Designing a minibinder for a DUF2695 domain-containing protein

The target is a DUF2695 domain-containing protein from Planctomycetota.

Target sequence: MSDPKADARAKLGLSADQFKSLRAFLDGSSFKIKPVCDHSHTRTEEWAGRMGLDMEALVDVLKSMGGACDCKVLAQVTPDKFGW

Starting binder: SKYKNVKVKGGLNLPPILLPKEWRPEIEEQAEEKFVVDGINVYIMEDASGKNYNIALFGKKGEVAYQVPKTISKKEIIKEYVPEIVKAVKDDLQ

In silico complex, binder last:
Amino acid sequence: MSDPKADARAKLGLSADQFKSLRAFLDGSSFKIKPVCDHSHTRTEEWAGRMGLDMEALVDVLKSMGGACDCKVLAQVTPDKFGW
Amino acid sequence: SKYKNVKVKGGLNLPPILLPKEWRPEIEEQAEEKFVVDGINVYIMEDASGKNYNIALFGKKGEVAYQVPKTISKKEIIKEYVPEIVKAVKDDLQ
């Protein structure tokens, strides 16, 4: 019997550690930096490239979860959706 | 993986924090300590919570940060931790 959070994790295709790394890359608050969002996935794509991941696939899945741009990925694609 | 955890003295296992390159000027501005080890620029500053230090490392081809609790002093970080971190990551950064 499937669980919605497990289904979400499988769809995302990132480990919990990778997801945490993505969020830290998008979120400047620990460093007291206010990141600039150009309303695209520029930072998400940069992160995916540095991680050796398929950036188009990652961006598509993030969009499906409400992540329409880098700032929306941070605001809408939150750890609780994955049980993290 | 290119960005790996670094084991340091005392059994700490530090996960990497990937940094957008464009944050470098603001990180340099905030730095409480700044110096160079093996061609890598190192910046140490308090994190936003006030409970940790961020240790940001910038090399020729990459950048990464690590975070340690403030129970470890800046002097101990510089003397004991940074050399181990640099040794572990310099091939990824240079």

All structures and effects here are computed rather than measured, and rest on how a structure prediction model rates the interface.

1. Problem: What does L18E+E22Y+D47Q do to the starting binder, the first parent? Solution: Predicted affinity falls sharply, and the model cannot place the mutant reliably. The parent's loop residue L18 rests against target F25 and M51, and its E22 forms a salt bridge with target R43. Charging the first and neutralizing the second may undo both interactions.

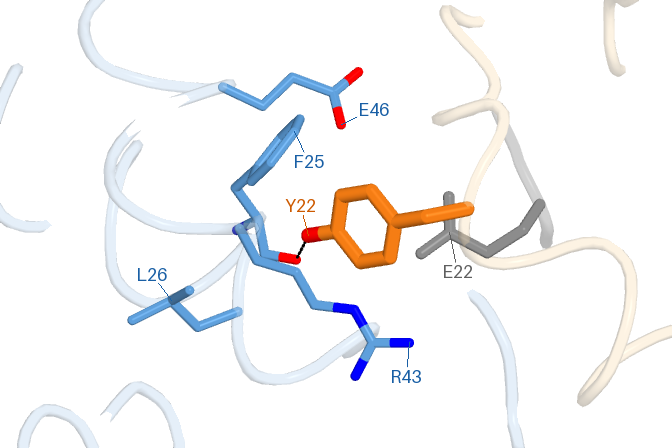
E22Y near target R43 and E46, with the old side chain gray, the new one orange and target residues blue. Dashes in these pictures mark polar contacts in a single prediction; the text follows the consensus of the predictions, so the two can differ.

2. Problem: How does L18F+K21Y+E22R compare with the same parent? Solution: It is far less likely to bind, by the model, and has no dependable pose. Position 18 stays hydrophobic but grows, while arginine at 22 may repel target R43, which the glutamate attracts.

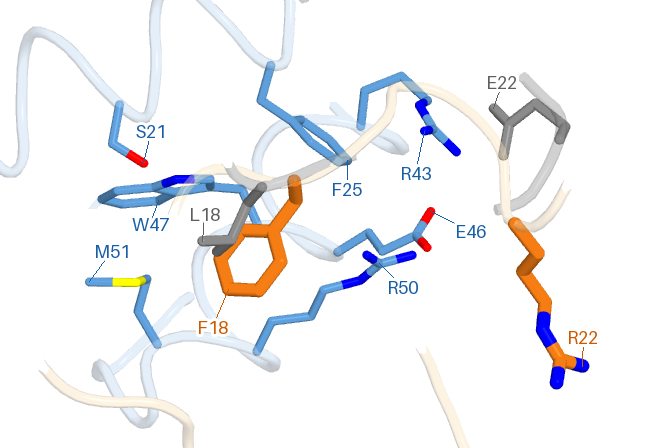
L18F+E22R near target F25, R43 and M51.

3. Problem: What follows from Y66F+Q67K+D92E? Solution: A predicted gain makes this the new parent. On binder strand 6, Q67 only grazes target S30, whereas the longer lysine hydrogen-bonds to it. That may explain the gain, though F66 and E92, both without steady target contact, could contribute indirectly.

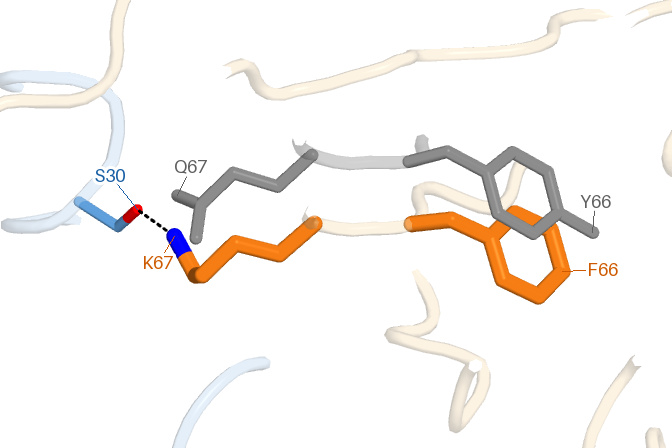
Q67K+Y66F with target S30.

4. Problem: Does P15E+E29K+G62D help or hurt? Solution: It is expected to help, and becomes the parent. Loop residue G62 has no steady partner, but D62 forms a salt bridge with target R50, a plausible source of the gain. Binder position 15 trades contact with target D17 for a light touch on target K20, and K29 stays off the interface.

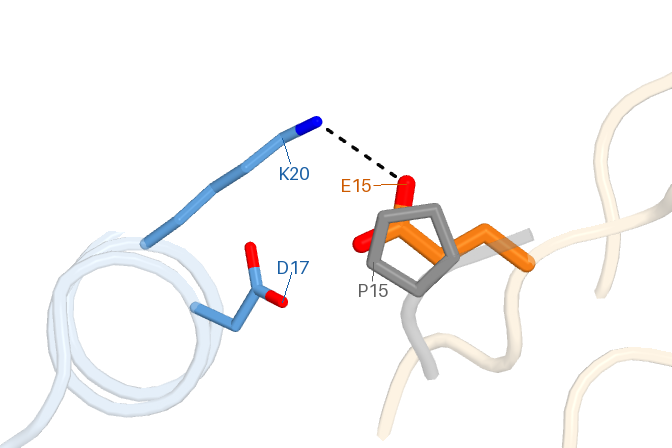
P15E near target D17 and K20.

5. Problem: How does I17V+L18H+K67H fare? Solution: The predicted loss is large. In the binder's loop, the smaller V17 lets go of target F31, and the more polar H18 keeps target F25 but loses M51. H67 also gives up the hydrogen bond to target S30, so any of these mutations could be responsible.

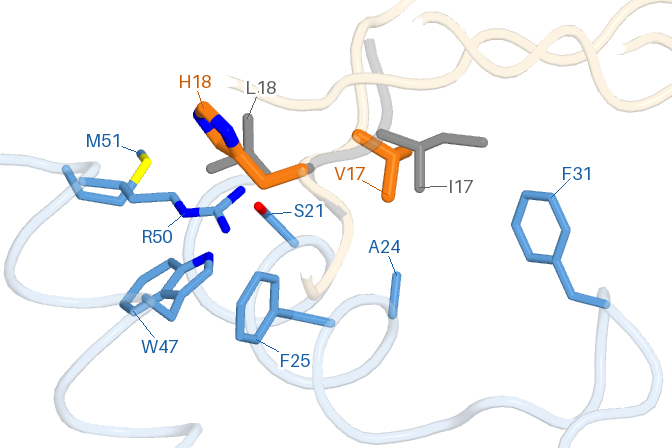
L18H+I17V near target F25, F31 and M51.

6. Problem: What is the effect of P20M+Q30Y+D62Q? Solution: It is predicted to diminish binding. Binder M20 keeps target F25 and reaches R43, but Y30 merely leans on target K32, where glutamine hydrogen-bonds to the target backbone at F31 and K32. Neutral Q62 also forfeits the salt bridge to target R50.

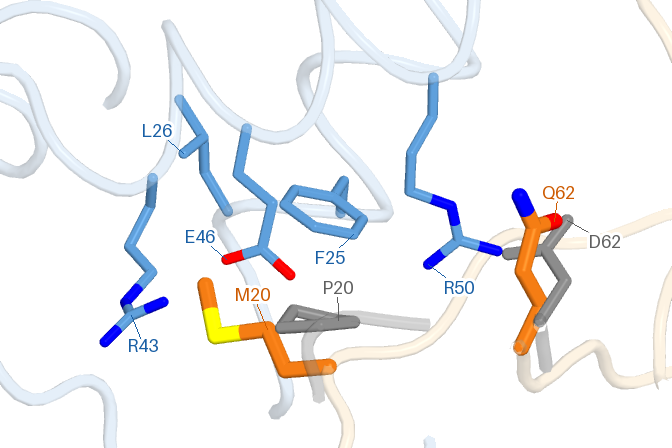
P20M+D62Q near target F25, R43 and R50.

7. Problem: What happens with L18N+W23K+I27L? Solution: Predicted affinity drops steeply, with no trustworthy placement. On the parent's first helix, W23 spreads across target F25, D27, G28, F31 and I33. A flexible, charged lysine probably cannot replace that broad ring, and N18 removes more hydrophobic surface.

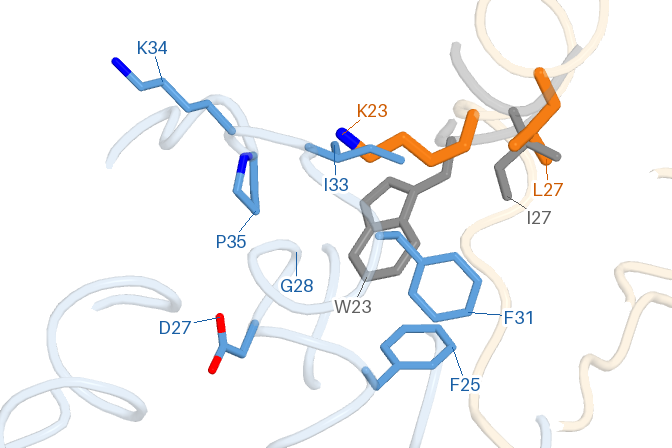
W23K+I27L laid onto the parent's pose, near target F25, F31 and I33.

8. Problem: Which way does I27K+E63Q+K67V move the design? Solution: It is less likely to bind, by the model. Binder position 27 exchanges nonpolar contact with target F31 for a hydrogen bond to its backbone. Q63 loses the salt bridge and hydrogen bond to target R50, and the V67 side chain cannot hydrogen-bond to target S30.

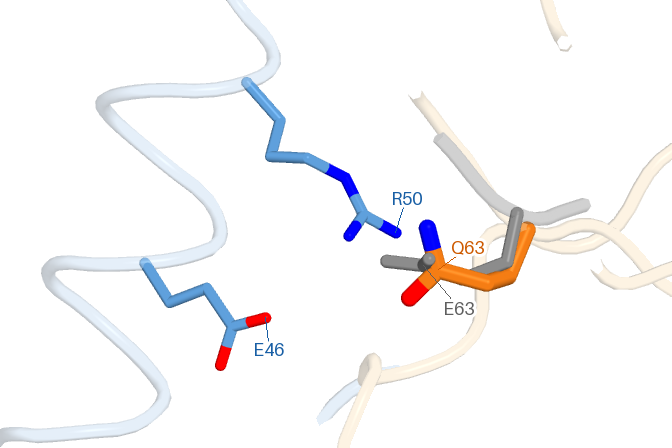
E63Q near target E46 and R50.

9. Problem: What does E15P+P20L+V36E do? Solution: It is expected to hurt badly. P15 regains target D17, and L20 touches target R43 as well as F25, yet binder K21 loses its backbone hydrogen bond to target E46 and binder W23 leaves target D27. Proline at 20 may be what positions the helix that follows it.

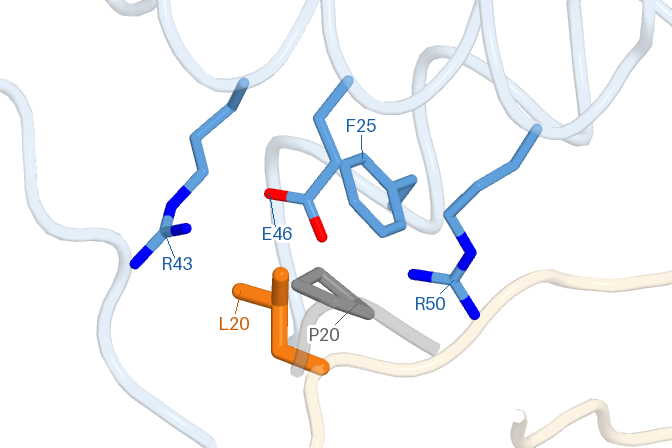
P20L near target F25, R43 and E46.

10. Problem: How does E15D+L19S+P20T compare? Solution: Predicted affinity falls a long way. S19 retains leucine's contacts with target F31 and R50, and T20 keeps target F25 while hydrogen-bonding to target E46. However, binder K21 and W23 lose the same contacts as in the previous mutant, again suggesting a role for proline's rigidity.

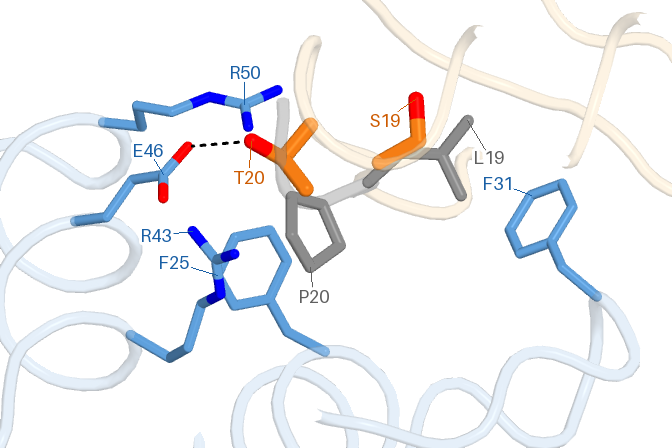
L19S+P20T near target F25, F31, E46 and R50.

11. Problem: What comes of W23N+Q30I+E46W in the binder? Solution: The mutant is much less likely to bind, by the model, which finds no convincing arrangement. Asparagine is probably too small and polar for the tryptophan's site, and isoleucine lacks the amide with which Q30 bonds to the target backbone.

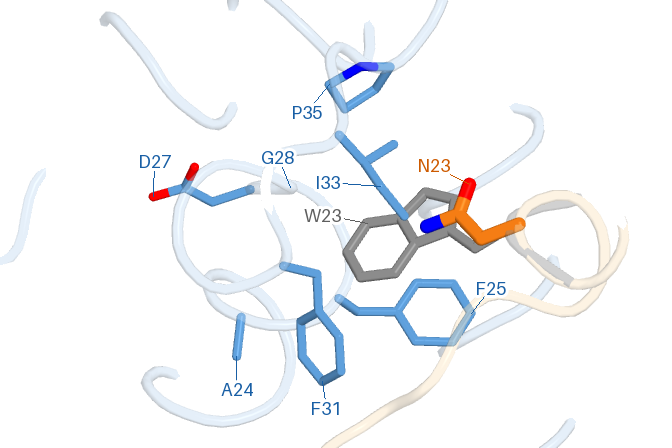
W23N laid onto the parent's pose, near target F25, F31 and I33.

12. Problem: Does E15N+P20S+D62S help or hurt? Solution: It is expected to hurt greatly. S20 hydrogen-bonds to target R43 but abandons proline's contact with target F25, and S62 loses the salt bridge to target R50. The new hydrogen bond appears to be poor compensation.

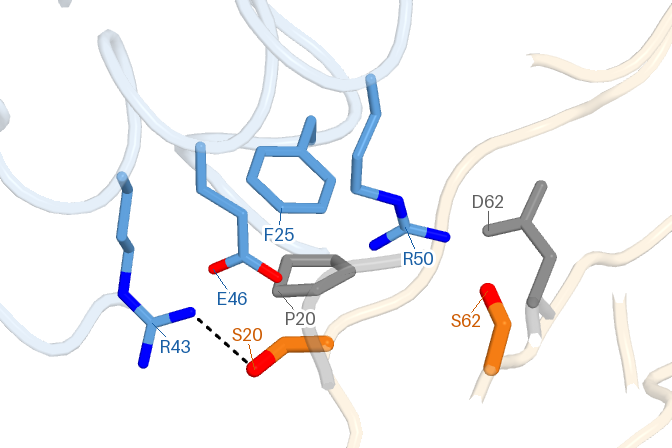
P20S+D62S near target F25, R43 and R50.

13. Problem: How does P20F+W23M+A65Y fare? Solution: It is predicted to diminish binding strongly. M23 holds target F31 and I33 but loses F25, D27 and G28. Binder F20 lies against target F25 and R43, and Y65 keeps target F31, yet rings in these places do not seem to replace the tryptophan.

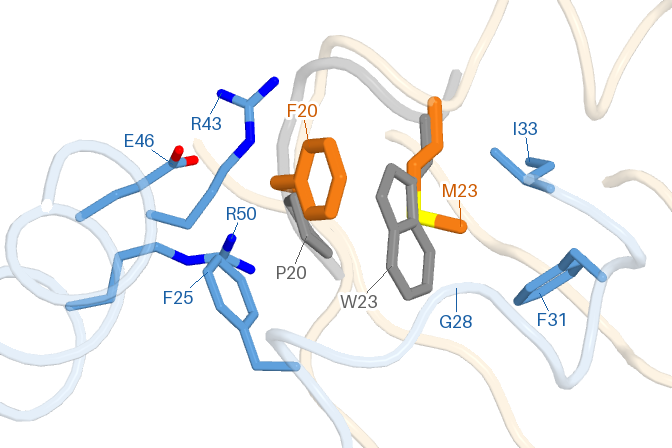
W23M+P20F near target F25, F31, I33 and R43.

14. Problem: What is the effect of E15K+L18P+K21Q? Solution: Predicted affinity falls. K15 gains a salt bridge with target D17, but P18 keeps target F25 without reaching M51, and Q21 loses the backbone hydrogen bond to target E46. These losses may outweigh the new charge pair.

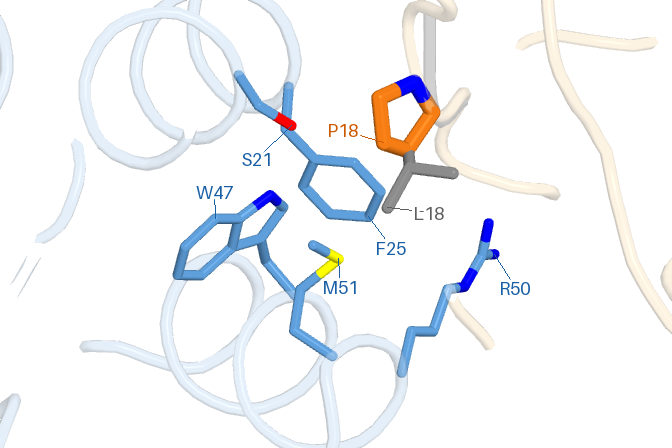
L18P near target F25 and M51.

15. Problem: What happens with S1Q+L18K+D47E? Solution: A large predicted loss follows. K18 still lies along target F25 and M51, but brings a positive charge close to target R50, which probably repels it. Binder Q1 also loses target M51, while E47 adds a hydrogen bond to target S30.

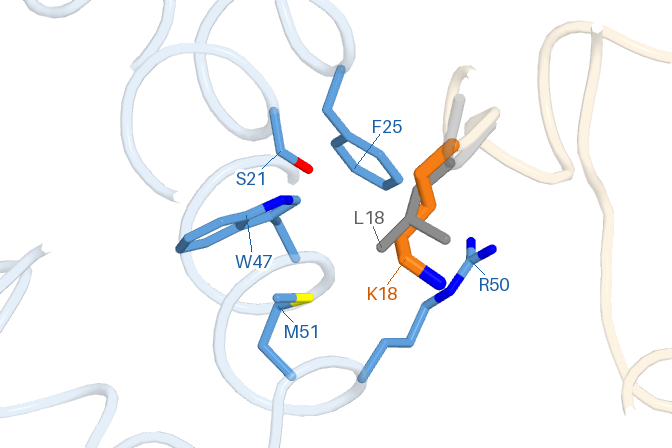
L18K near target F25, R50 and M51.

16. Problem: Which way does L19V+P20A+E63A go? Solution: It is far less likely to bind, by the model. V19 and A20 keep their target partners, though with less nonpolar surface to offer. A63 preserves the backbone hydrogen bond to target R50 but not the salt bridge, so lost charge and a looser loop are both possible causes.

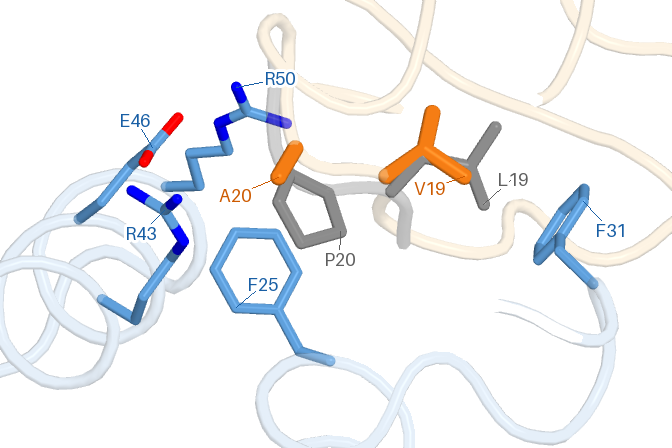
L19V+P20A near target F25, F31 and R50.

17. Problem: What does P20V+W23I+N54L do? Solution: Predicted affinity plunges, and the mutant's placement is uncertain. In the parent, these residues cover target F25 and F31 between them. All the replacements are hydrophobic, which suggests that this patch needs a matching shape as well.

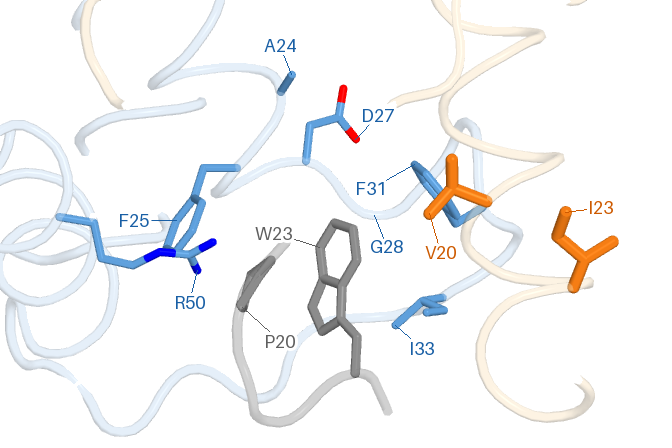
W23I+P20V laid onto the parent's pose, near target F25, F31 and I33.

18. Problem: How does P20M+Q30L+N54V compare? Solution: It is expected to hurt severely, and leaves no reliable complex to inspect. Leucine cannot make Q30's side-chain hydrogen bonds to the target backbone, and the other mutations may disturb the fit against target F25 and F31.

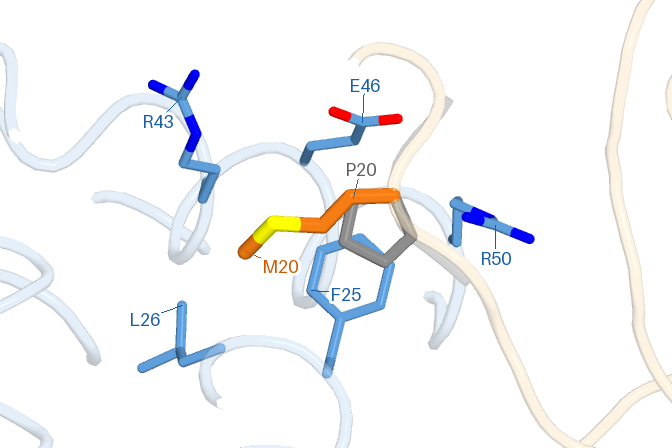
P20M near target F25 and R43.

19. Problem: What comes of K9P+E26A+Q30K? Solution: It is predicted to boost binding, and is kept. K30 gives up the hydrogen bond to target F31, but keeps the one to the target K32 backbone and now nestles against that residue. A26 still meets target I33, now joined by binder I27, while P9 has no steady target contact. The helix may fit more closely, though no single mutation can be credited.

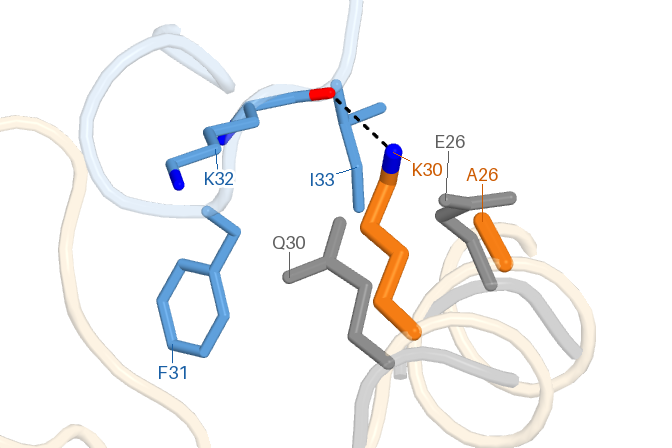
Q30K+E26A near target F31, K32 and I33.

The best design carries Y66F+Q67K+D92E, P15E+E29K+G62D and K9P+E26A+Q30K. Its interface is confidently modelled, and its predicted gain over the start is large.

Final binder: SKYKNVKVPGGLNLEPILLPKEWRPAIEKKAEEKFVVDGINVYIMEDASGKNYNIALFGKKDEVAFKVPKTISKKEIIKEYVPEIVKAVKDELQ

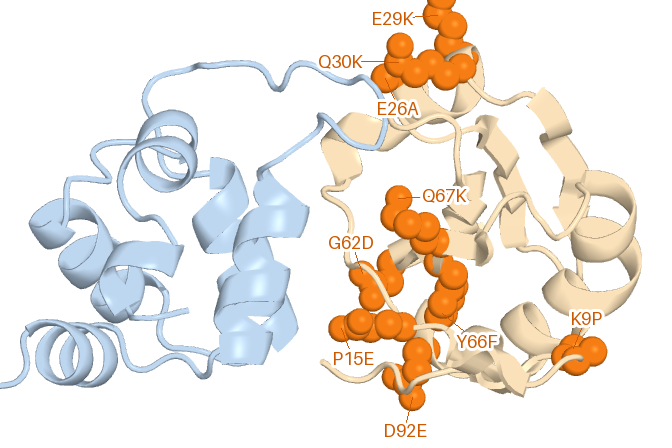
The final complex, with the target pale blue, the binder pale orange and side chains that differ from the start as orange spheres.

The predictions favor a closely fitted hydrophobic core on the binder: L18 and P20 against target F25, L19 against target F31, I27 against target F31 and I33, and the broad ring of W23 spanning that patch. Every mutant that replaces L18, P20 or W23 shows a predicted loss, although each also carries other mutations.

Around this core, the predictions favor acidic binder residues facing the target's basic ones: D62 and E63 at target R50, E22 at target R43, and E15 at target K20. They also favor long hydrogen-bond donors, with binder K30 reaching the target K32 backbone and binder K67 reaching target S30. They argue against putting charge into the hydrophobic core, exchanging the proline at 20, shrinking the tryptophan at 23, or neutralizing the acids beside target R50.